# Mutating a minibinder against Williamsoniiplasma phosphopantetheine adenylyltransferase

The target is phosphopantetheine adenylyltransferase from Williamsoniiplasma.

Target sequence: MLEKQKIMFAGSFDPMHQGHLALIHRALKFFDQVVIVVTNNPEKTDQTDVDIRVQQIQTLIQNNPNIEIMINQNQLTIDFAQMHNLKFLLRGVRNIEDFSFEVEMAQANKILNPNIETIILISDAEDAKISSRFIQQIDKIRKK

Starting binder sequence: SNPIFASEQLTAEDAARLVRLIQEAVANSPKEDLVVDIAVLIRGNGEIVLEVIDEEEDHELLREIIEKAKEELNQ

Structure prediction before any mutation:
Amino acid sequence: MLEKQKIMFAGSFDPMHQGHLALIHRALKFFDQVVIVVTNNPEKTDQTDVDIRVQQIQTLIQNNPNIEIMINQNQLTIDFAQMHNLKFLLRGVRNIEDFSFEVEMAQANKILNPNIETIILISDAEDAKISSRFIQQIDKIRKK
Amino acid sequence: SNPIFASEQLTAEDAARLVRLIQEAVANSPKEDLVVDIAVLIRGNGEIVLEVIDEEEDHELLREIIEKAKEELNQ
């Protein structure tokens, strides 16, 4: 049973694209609000200025009152979520092999942070190119 | 729209099988353009809960698909 609450969708979004938007809008079928958390990775030397990324996202979401934007300057995503009392983490997967991996990662992370619950949305095959890139970004976040 | 869900204490393996069975049944449905969204919640205590949302206004076909998938899971 998914109560209507906030869910966090974290990423670099450099830039946000239609695959990200599709996942956000699907999450809004289950949650009242999506919190987009733009992550600033200090180890990346060629990333776009975070303020520019936020502006691009704002243009894409067009004042939707159900979508918020936050900036995570230097914290692990799970620590950021705990600090801001965000209990739900959004993941999207395109195929069943990656689903099993995501479930294992979510179960392992409950040992480290039991207050965070992971929501995995299973996508139809809308765009295989975007799907592969998105899965790789999720894997990088979970490995930290 | 309200979710139509199948909520069970699932193992990771059973959740993956259930997702696959539902997706296959939807793909093989005689109704063209049937679209479903499947969400899997991994709770902090390790429980796995599956929820399904149908974008259609008539949920009877989807409920039938879910029930058949649950029966096949238990075979």

Every structure and every effect on binding described here was predicted by computer, not measured.

1. The first design made the binder mutation Val40→Trp. Val40, in the binder's second strand, rested against target Phe99 and hydrogen-bonded to target Ile120, backbone to backbone. Predicted affinity fell sharply, and the starting sequence remained the baseline. The variant could not be placed reliably on the target, probably because tryptophan was too bulky for a spot where two strands paired closely.

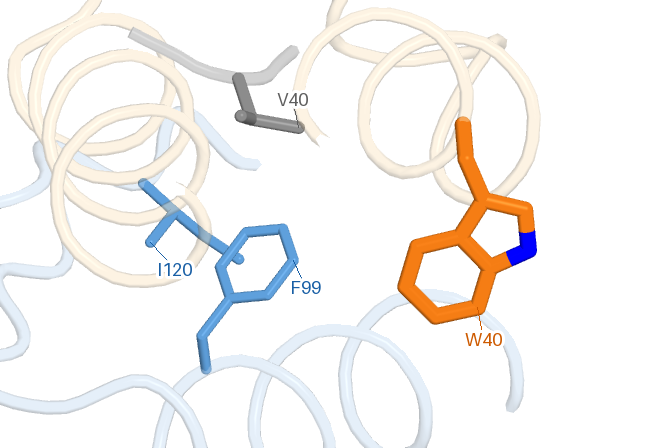
Val40→Trp laid onto the earlier pose beside target Phe99 and Ile120, with the old side chain gray, the new one orange and target residues blue. In every panel, a dashed line is a polar contact in that particular model; the text counts only contacts that most of the models share.

2. This design combined Gln23→Leu, in the first helix, with Ile38→Tyr, in the second strand. Gln23 grazed target Ile122 and Ser123, while Ile38 shared a backbone hydrogen bond with target Ile122. Computed binding went down, and both mutations were dropped. No dependable binding arrangement emerged. Losing a polar group or crowding the strand could each have been responsible.

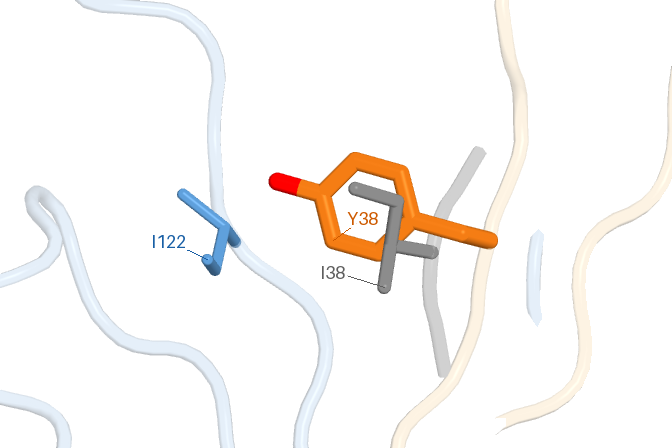
Ile38→Tyr with target Ile122.

3. Ile53→Pro altered a third-strand residue that leaned on target Phe30. The predicted effect was neutral, so the baseline stood. Proline kept the Phe30 contact and also reached target Lys29, while binder Asp37 settled against target Arg26. Proline often disrupts strands, but here its nonpolar ring seemed an adequate substitute.

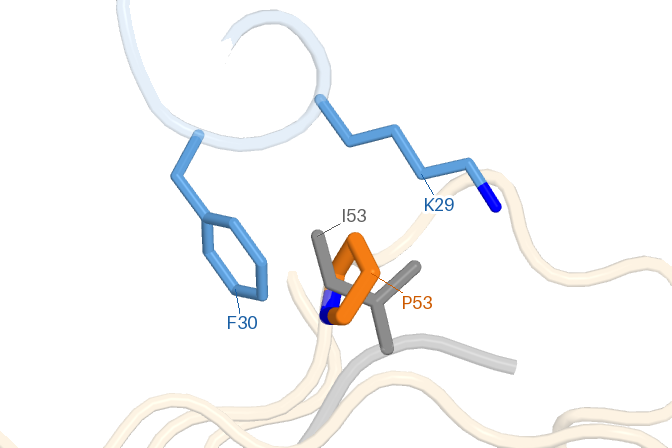
Ile53→Pro with target Lys29 and Phe30.

4. Gly44→Trp was paired with Ile53→Leu. Gly44 sat in a loop that brushed target Lys110, Pro114, Ile116 and Glu117, and Ile53 touched target Phe30. The design was expected to be a much weaker binder and was discarded. Its position on the target was uncertain. Tryptophan was the likelier culprit, since glycine allows turns that other residues strain to make, but neither mutation was tested alone.

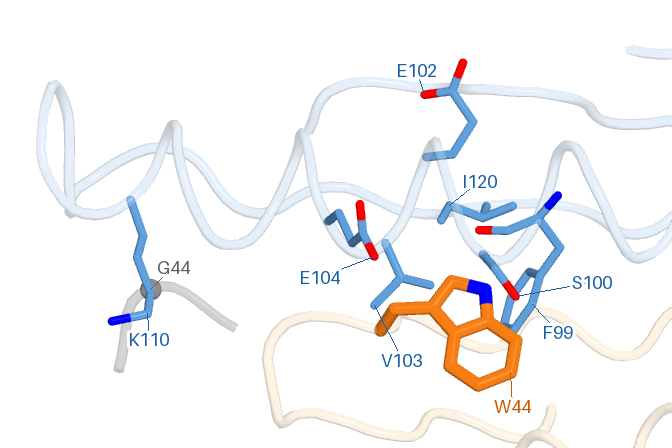
Gly44→Trp laid onto the earlier pose, with target residues including Phe99, Val103, Lys110 and Ile120.

5. Leu41→His changed a second-strand side chain that lay against target Phe88 and Ile119. The modelled interaction got stronger, and this design became the baseline. Histidine gave up Phe88 but kept Ile119 and formed a hydrogen bond to target Glu117. Its ring probably suited a patch with a nonpolar side chain and an acid close together.

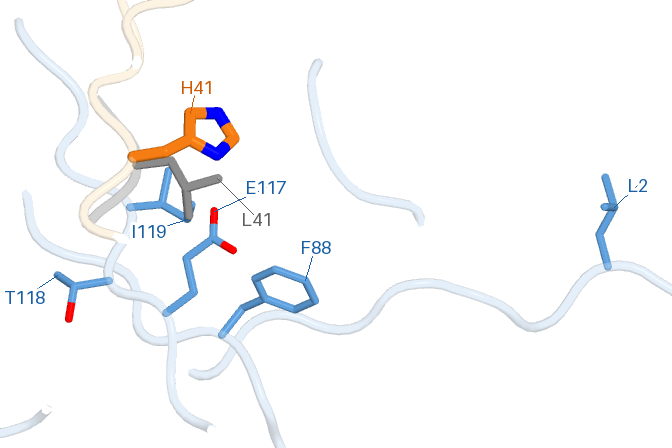
Leu41→His with target Leu2, Phe88, Glu117, Thr118 and Ile119.

6. Next came Ala25→Tyr together with His41→Leu. Ala25, in the first helix, had no lasting contact with the target, whereas His41 engaged target Glu117 and Ile119. The predicted effect was negative, and the baseline kept Ala25 and His41. The variant had no well-defined placement. Removing the hydrogen bond to Glu117 plausibly contributed, although the starting binder had docked with leucine there.

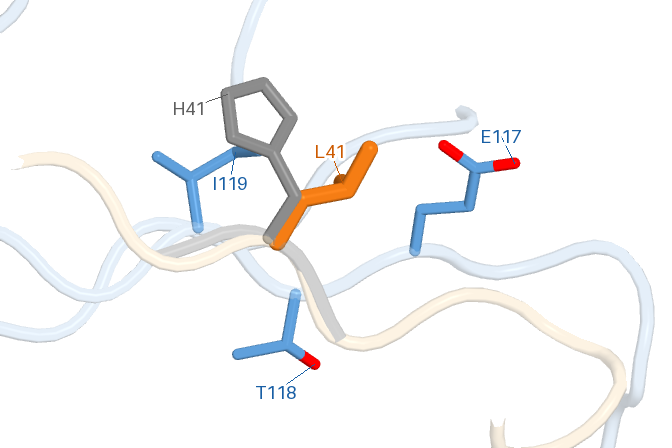
His41→Leu with target Glu117, Thr118 and Ile119.

7. Arg43→Gln removed a positive charge from the second strand, where the arginine lay against target Glu117. Computed binding held steady, and the mutation was not adopted. Glutamine touched the same glutamate. Elsewhere, binder Asp37 gained packing against target Arg26, and binder Ile38 lost its packing against target Ile122. The charge at position 43 appeared dispensable.

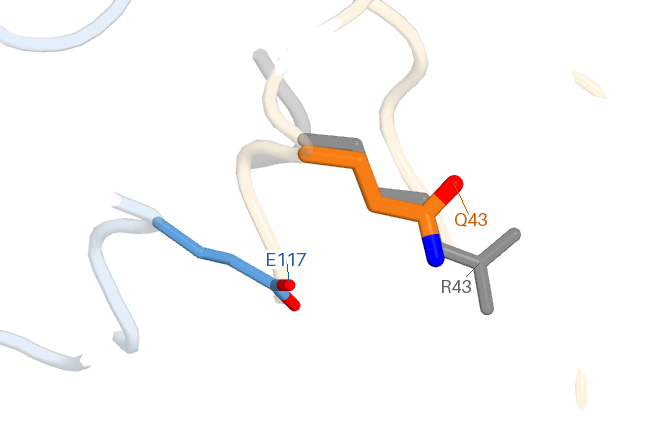
Arg43→Gln with target Glu117.

8. This design carried Asp37→Ala and Ile48→Leu. Asp37, in the second strand, formed salt bridges with target Arg26 and Lys29 and touched Phe30. Ile48, in the third, skimmed target Val103. Predicted affinity stayed about level, leaving the baseline in place. Ala37 retained only Phe30, Leu48 pressed on Val103, and the binder shifted. Binder Val19, Gln23 and Val35 gained packing on target Phe99, Ile122 and Arg26, respectively. That may have offset the lost salt bridges and the contacts lost by binder Ile38, Ala39 and Val40.

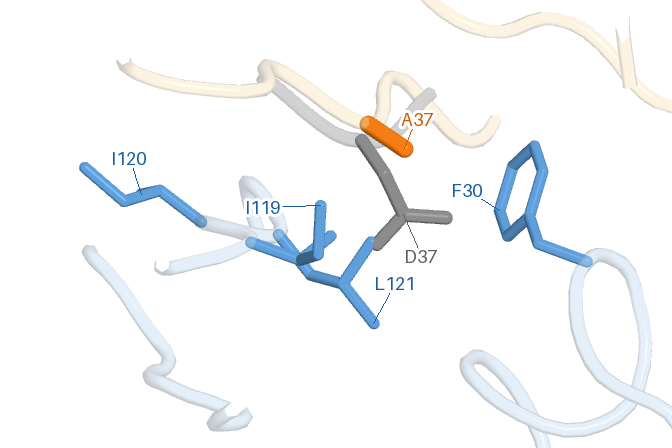
Asp37→Ala, with the old binder laid onto the new pose, near target Phe30, Ile119, Ile120 and Leu121.

9. Asp37→Val was tried with Gly44→Trp. The aspartate paired with target Arg26 and Lys29, and the loop glycine lightly touched target Lys110, Pro114 and Ile116. The modelled interaction got far weaker, so neither was kept. No trustworthy complex was obtained. Tryptophan at 44 had now featured in two steep declines, which made it the main suspect without clearing the valine.

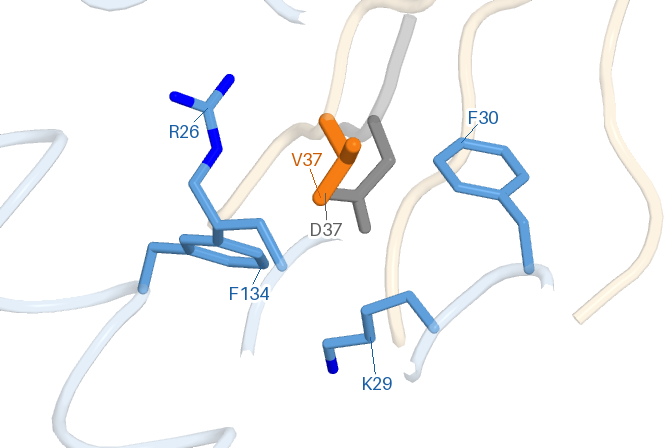
Asp37→Val with target Arg26, Lys29, Phe30 and Phe134.

10. Asp37→Asn and Glu55→Pro replaced two binder acids. Asp37 made salt bridges to target Arg26 and Lys29, and Glu55, in a loop, made one to Lys29. Computed binding went down steeply, and the baseline was retained. The binder found no clear resting place. Neutralizing both partners of this basic patch may have cost too much, or proline may have distorted the loop.

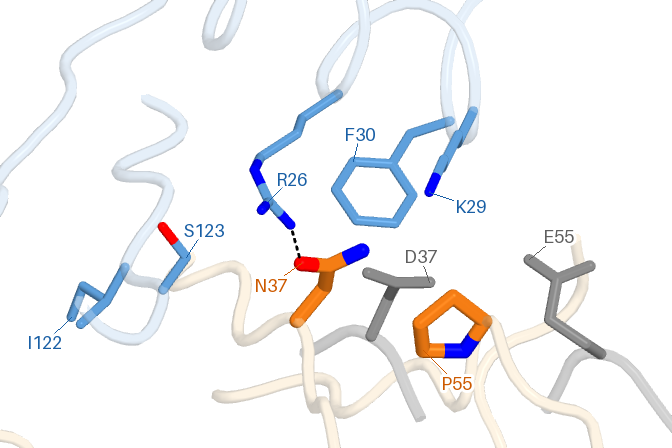
Asp37→Asn and Glu55→Pro with target Arg26, Lys29, Phe30, Ile122 and Ser123.

11. Asp37→Glu was combined with His41→Lys. Asp37 reached target Arg26, Lys29 and Phe30, while His41 hydrogen-bonded to target Glu117 and touched Ile119. The design was expected to bind about as well as the baseline and was not taken forward. Glu37 kept Phe30 and the Arg26 salt bridge but lost Lys29. Lys41 lay along Glu117 and Ile119 without the hydrogen bond. Both replacements seemed chemically compatible with their surroundings, though opposing effects could have cancelled.

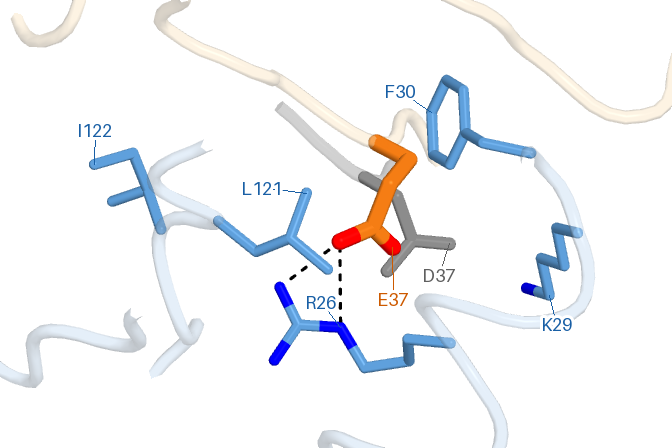
Asp37→Glu with target Arg26, Lys29, Phe30, Leu121 and Ile122.

12. This design introduced Arg43→His and Asn45→Glu. Arg43 rested on target Glu117, and Asn45, in the following loop, only just reached target Lys110. Predicted affinity was essentially unchanged, as was the baseline. His43 still touched Glu117, but Glu45 found no stable partner, despite the nearby lysine. Binder Ile42 and Gly46 picked up contacts with target Gln107, as did binder Ile48 with target Val103, while binder Glu55 lost its salt bridge. Position 43 again looked tolerant.

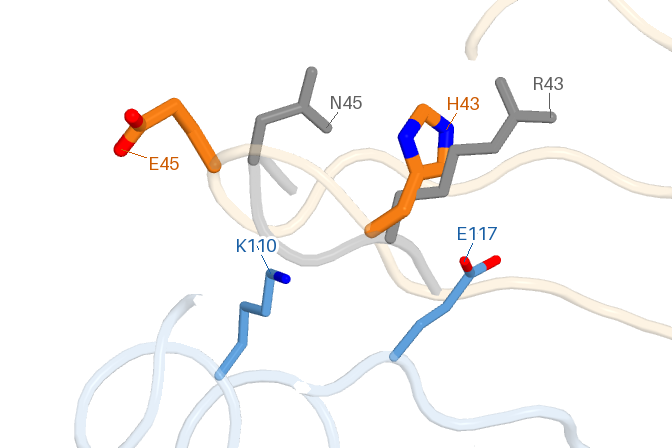
Arg43→His and Asn45→Glu with target Lys110 and Glu117.

13. Ala25→Tyr was then tested alone, at a helix position that made no regular contact with the target. The predicted effect was negligible, and alanine stayed. Tyrosine did not engage the target either, although binder Ile38 lost its contacts with target Ile122 and binder Glu55 lost its salt bridge. This suggested that the decline in design 6 owed more to removing His41.

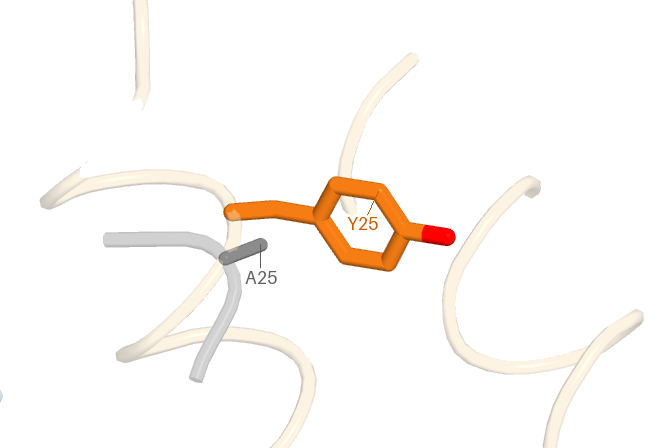
Ala25→Tyr, with no target residue close enough to be drawn.

14. Val40→Glu placed an acid where valine had touched target Phe99 and paired its backbone with target Ile120. The design was expected to be a far weaker binder and was set aside. Its docking could not be resolved with confidence. Burying a charge among nonpolar residues is costly, and together with the tryptophan result this implied that position 40 needed a compact, hydrophobic side chain.

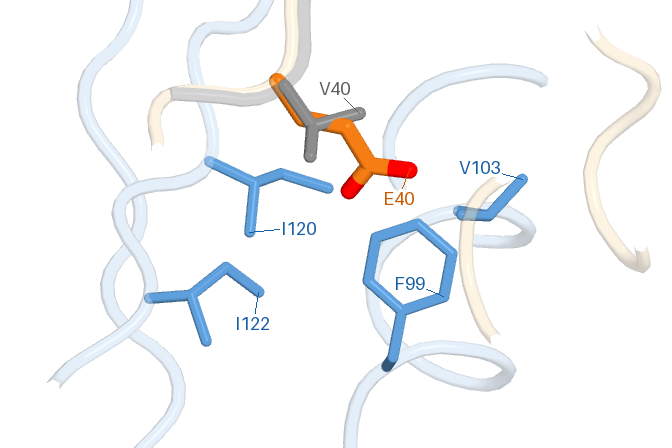
Val40→Glu laid onto the earlier pose, with target Phe99, Val103, Ile120 and Ile122.

15. Ile42→Thr came with Glu55→Asn. Ile42, in the second strand, nestled against target Val103, Ala106, Thr118 and Ile120 and shared a backbone hydrogen bond with Thr118. Glu55 formed a salt bridge with target Lys29. Predicted affinity fell, and both mutations were dropped. Thr42 kept the backbone bond and added a hydrogen bond to Thr118's backbone, but packed only against Ala106. Asn55 lost touch with the target, while binder Ile48 gained contact with Val103. The new hydrogen bond apparently could not repay the lost packing and salt bridge, whose separate costs were unknown.

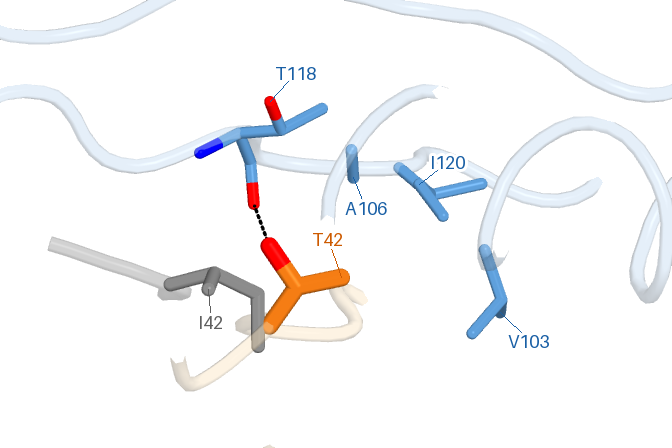
Ile42→Thr with target Val103, Ala106, Thr118 and Ile120.

16. Gln23→Arg changed a first-helix residue that, in the baseline, hydrogen-bonded to the backbone of target Ser123. Computed binding went up, making this the new baseline. Arginine hydrogen-bonded to the backbone of target Ile122, lay against Ile122 and Asp124, and formed a salt bridge with Asp124. Its length probably let it cover nonpolar surface while bringing a positive charge to the acid.

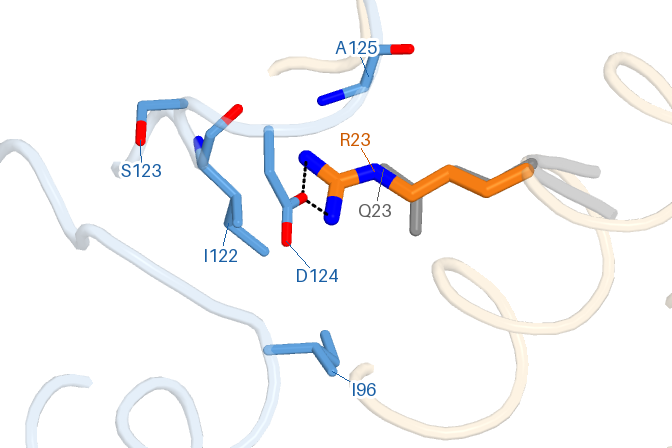
Gln23→Arg with target Ile96, Ile122, Ser123, Asp124 and Ala125.

17. Asp33→Trp enlarged a loop residue that had only a glancing contact with target Arg133. The modelled interaction was about as strong as before, so aspartate was retained. Tryptophan made no persistent contact, suggesting that this position lay too far out to matter much.

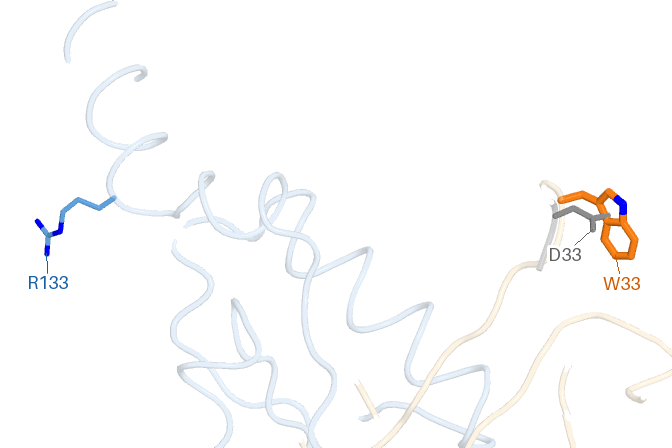
Asp33→Trp with target Arg133.

18. Phe5→Trp was combined with Ile38→Val. Phe5, in the first strand, had no consistent target contact, and Ile38 now merely brushed target Arg26, Phe30, Ile120 and Leu121. The predicted effect was positive, and both mutations joined the baseline. Trp5 stayed clear of the target, and Val38 only grazed Arg26, Phe30 and Leu121. These contacts did not explain the gain, and neither mutation could be credited alone.

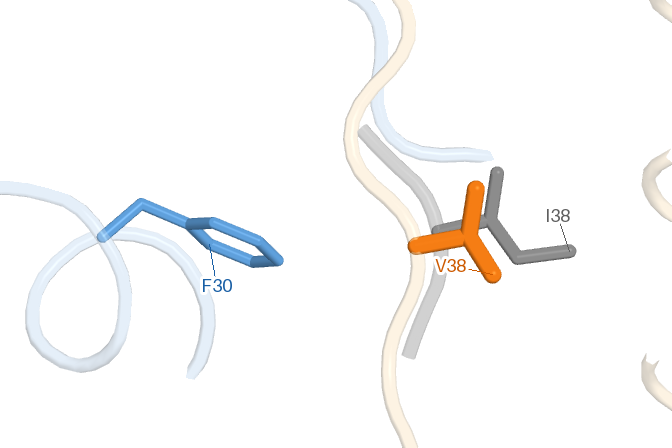
Ile38→Val with target Phe30.

Design 18 was the best overall, carrying Phe5→Trp, Gln23→Arg, Ile38→Val and Leu41→His. It was expected to be a much stronger binder than the starting sequence, and its interface was modelled with confidence.

Final binder sequence: SNPIWASEQLTAEDAARLVRLIREAVANSPKEDLVVDVAVHIRGNGEIVLEVIDEEEDHELLREIIEKAKEELNQ

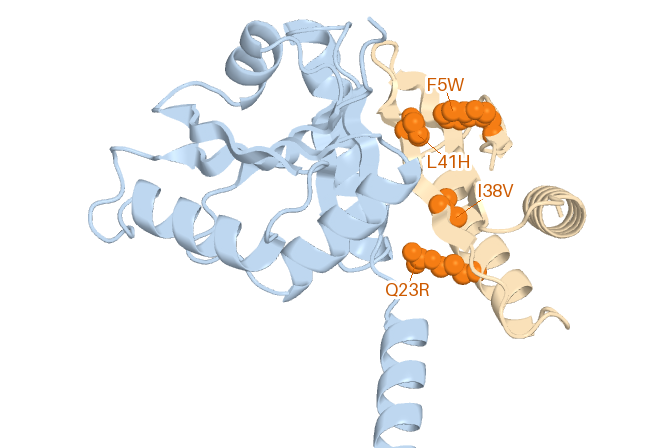
The whole final complex, with the target pale blue, the binder pale orange and the side chains that differ from the start as orange spheres.

The predictions favored a binder strand paired with the target's strand, through backbone hydrogen bonds from binder Val40 to target Ile120 and from binder Ile42 to target Thr118. Position 40 suited a compact hydrophobic side chain against target Phe99, and position 42 appeared to suit a nonpolar one reaching target Val103, Ala106 and Ile120. Alongside, binder Ala12, Ala15, Ala16, Val19 and Arg20 covered target Val103, Phe99, Ile122 and Ile96, while binder Ala39, Glu51 and Ile53 met target Phe30.

Around this core, the predictions favored polar side chains matched to target charges: histidine at binder position 41 for Glu117, and arginine at 23 for Asp124, despite its closeness to the like-charged target Arg26. Binder Asp37 complemented target Arg26 and Lys29, although a design with alanine there held level. Binder positions 25, 33 and 43 tolerated the changes tried, without predicted benefit.

The predictions argued most clearly against bulk or negative charge at binder position 40. On the less certain evidence of paired mutations, they also disfavored tryptophan at 44, threonine at 42, leucine at 23 with tyrosine at 38, and removing the acids at 37 and 55 together.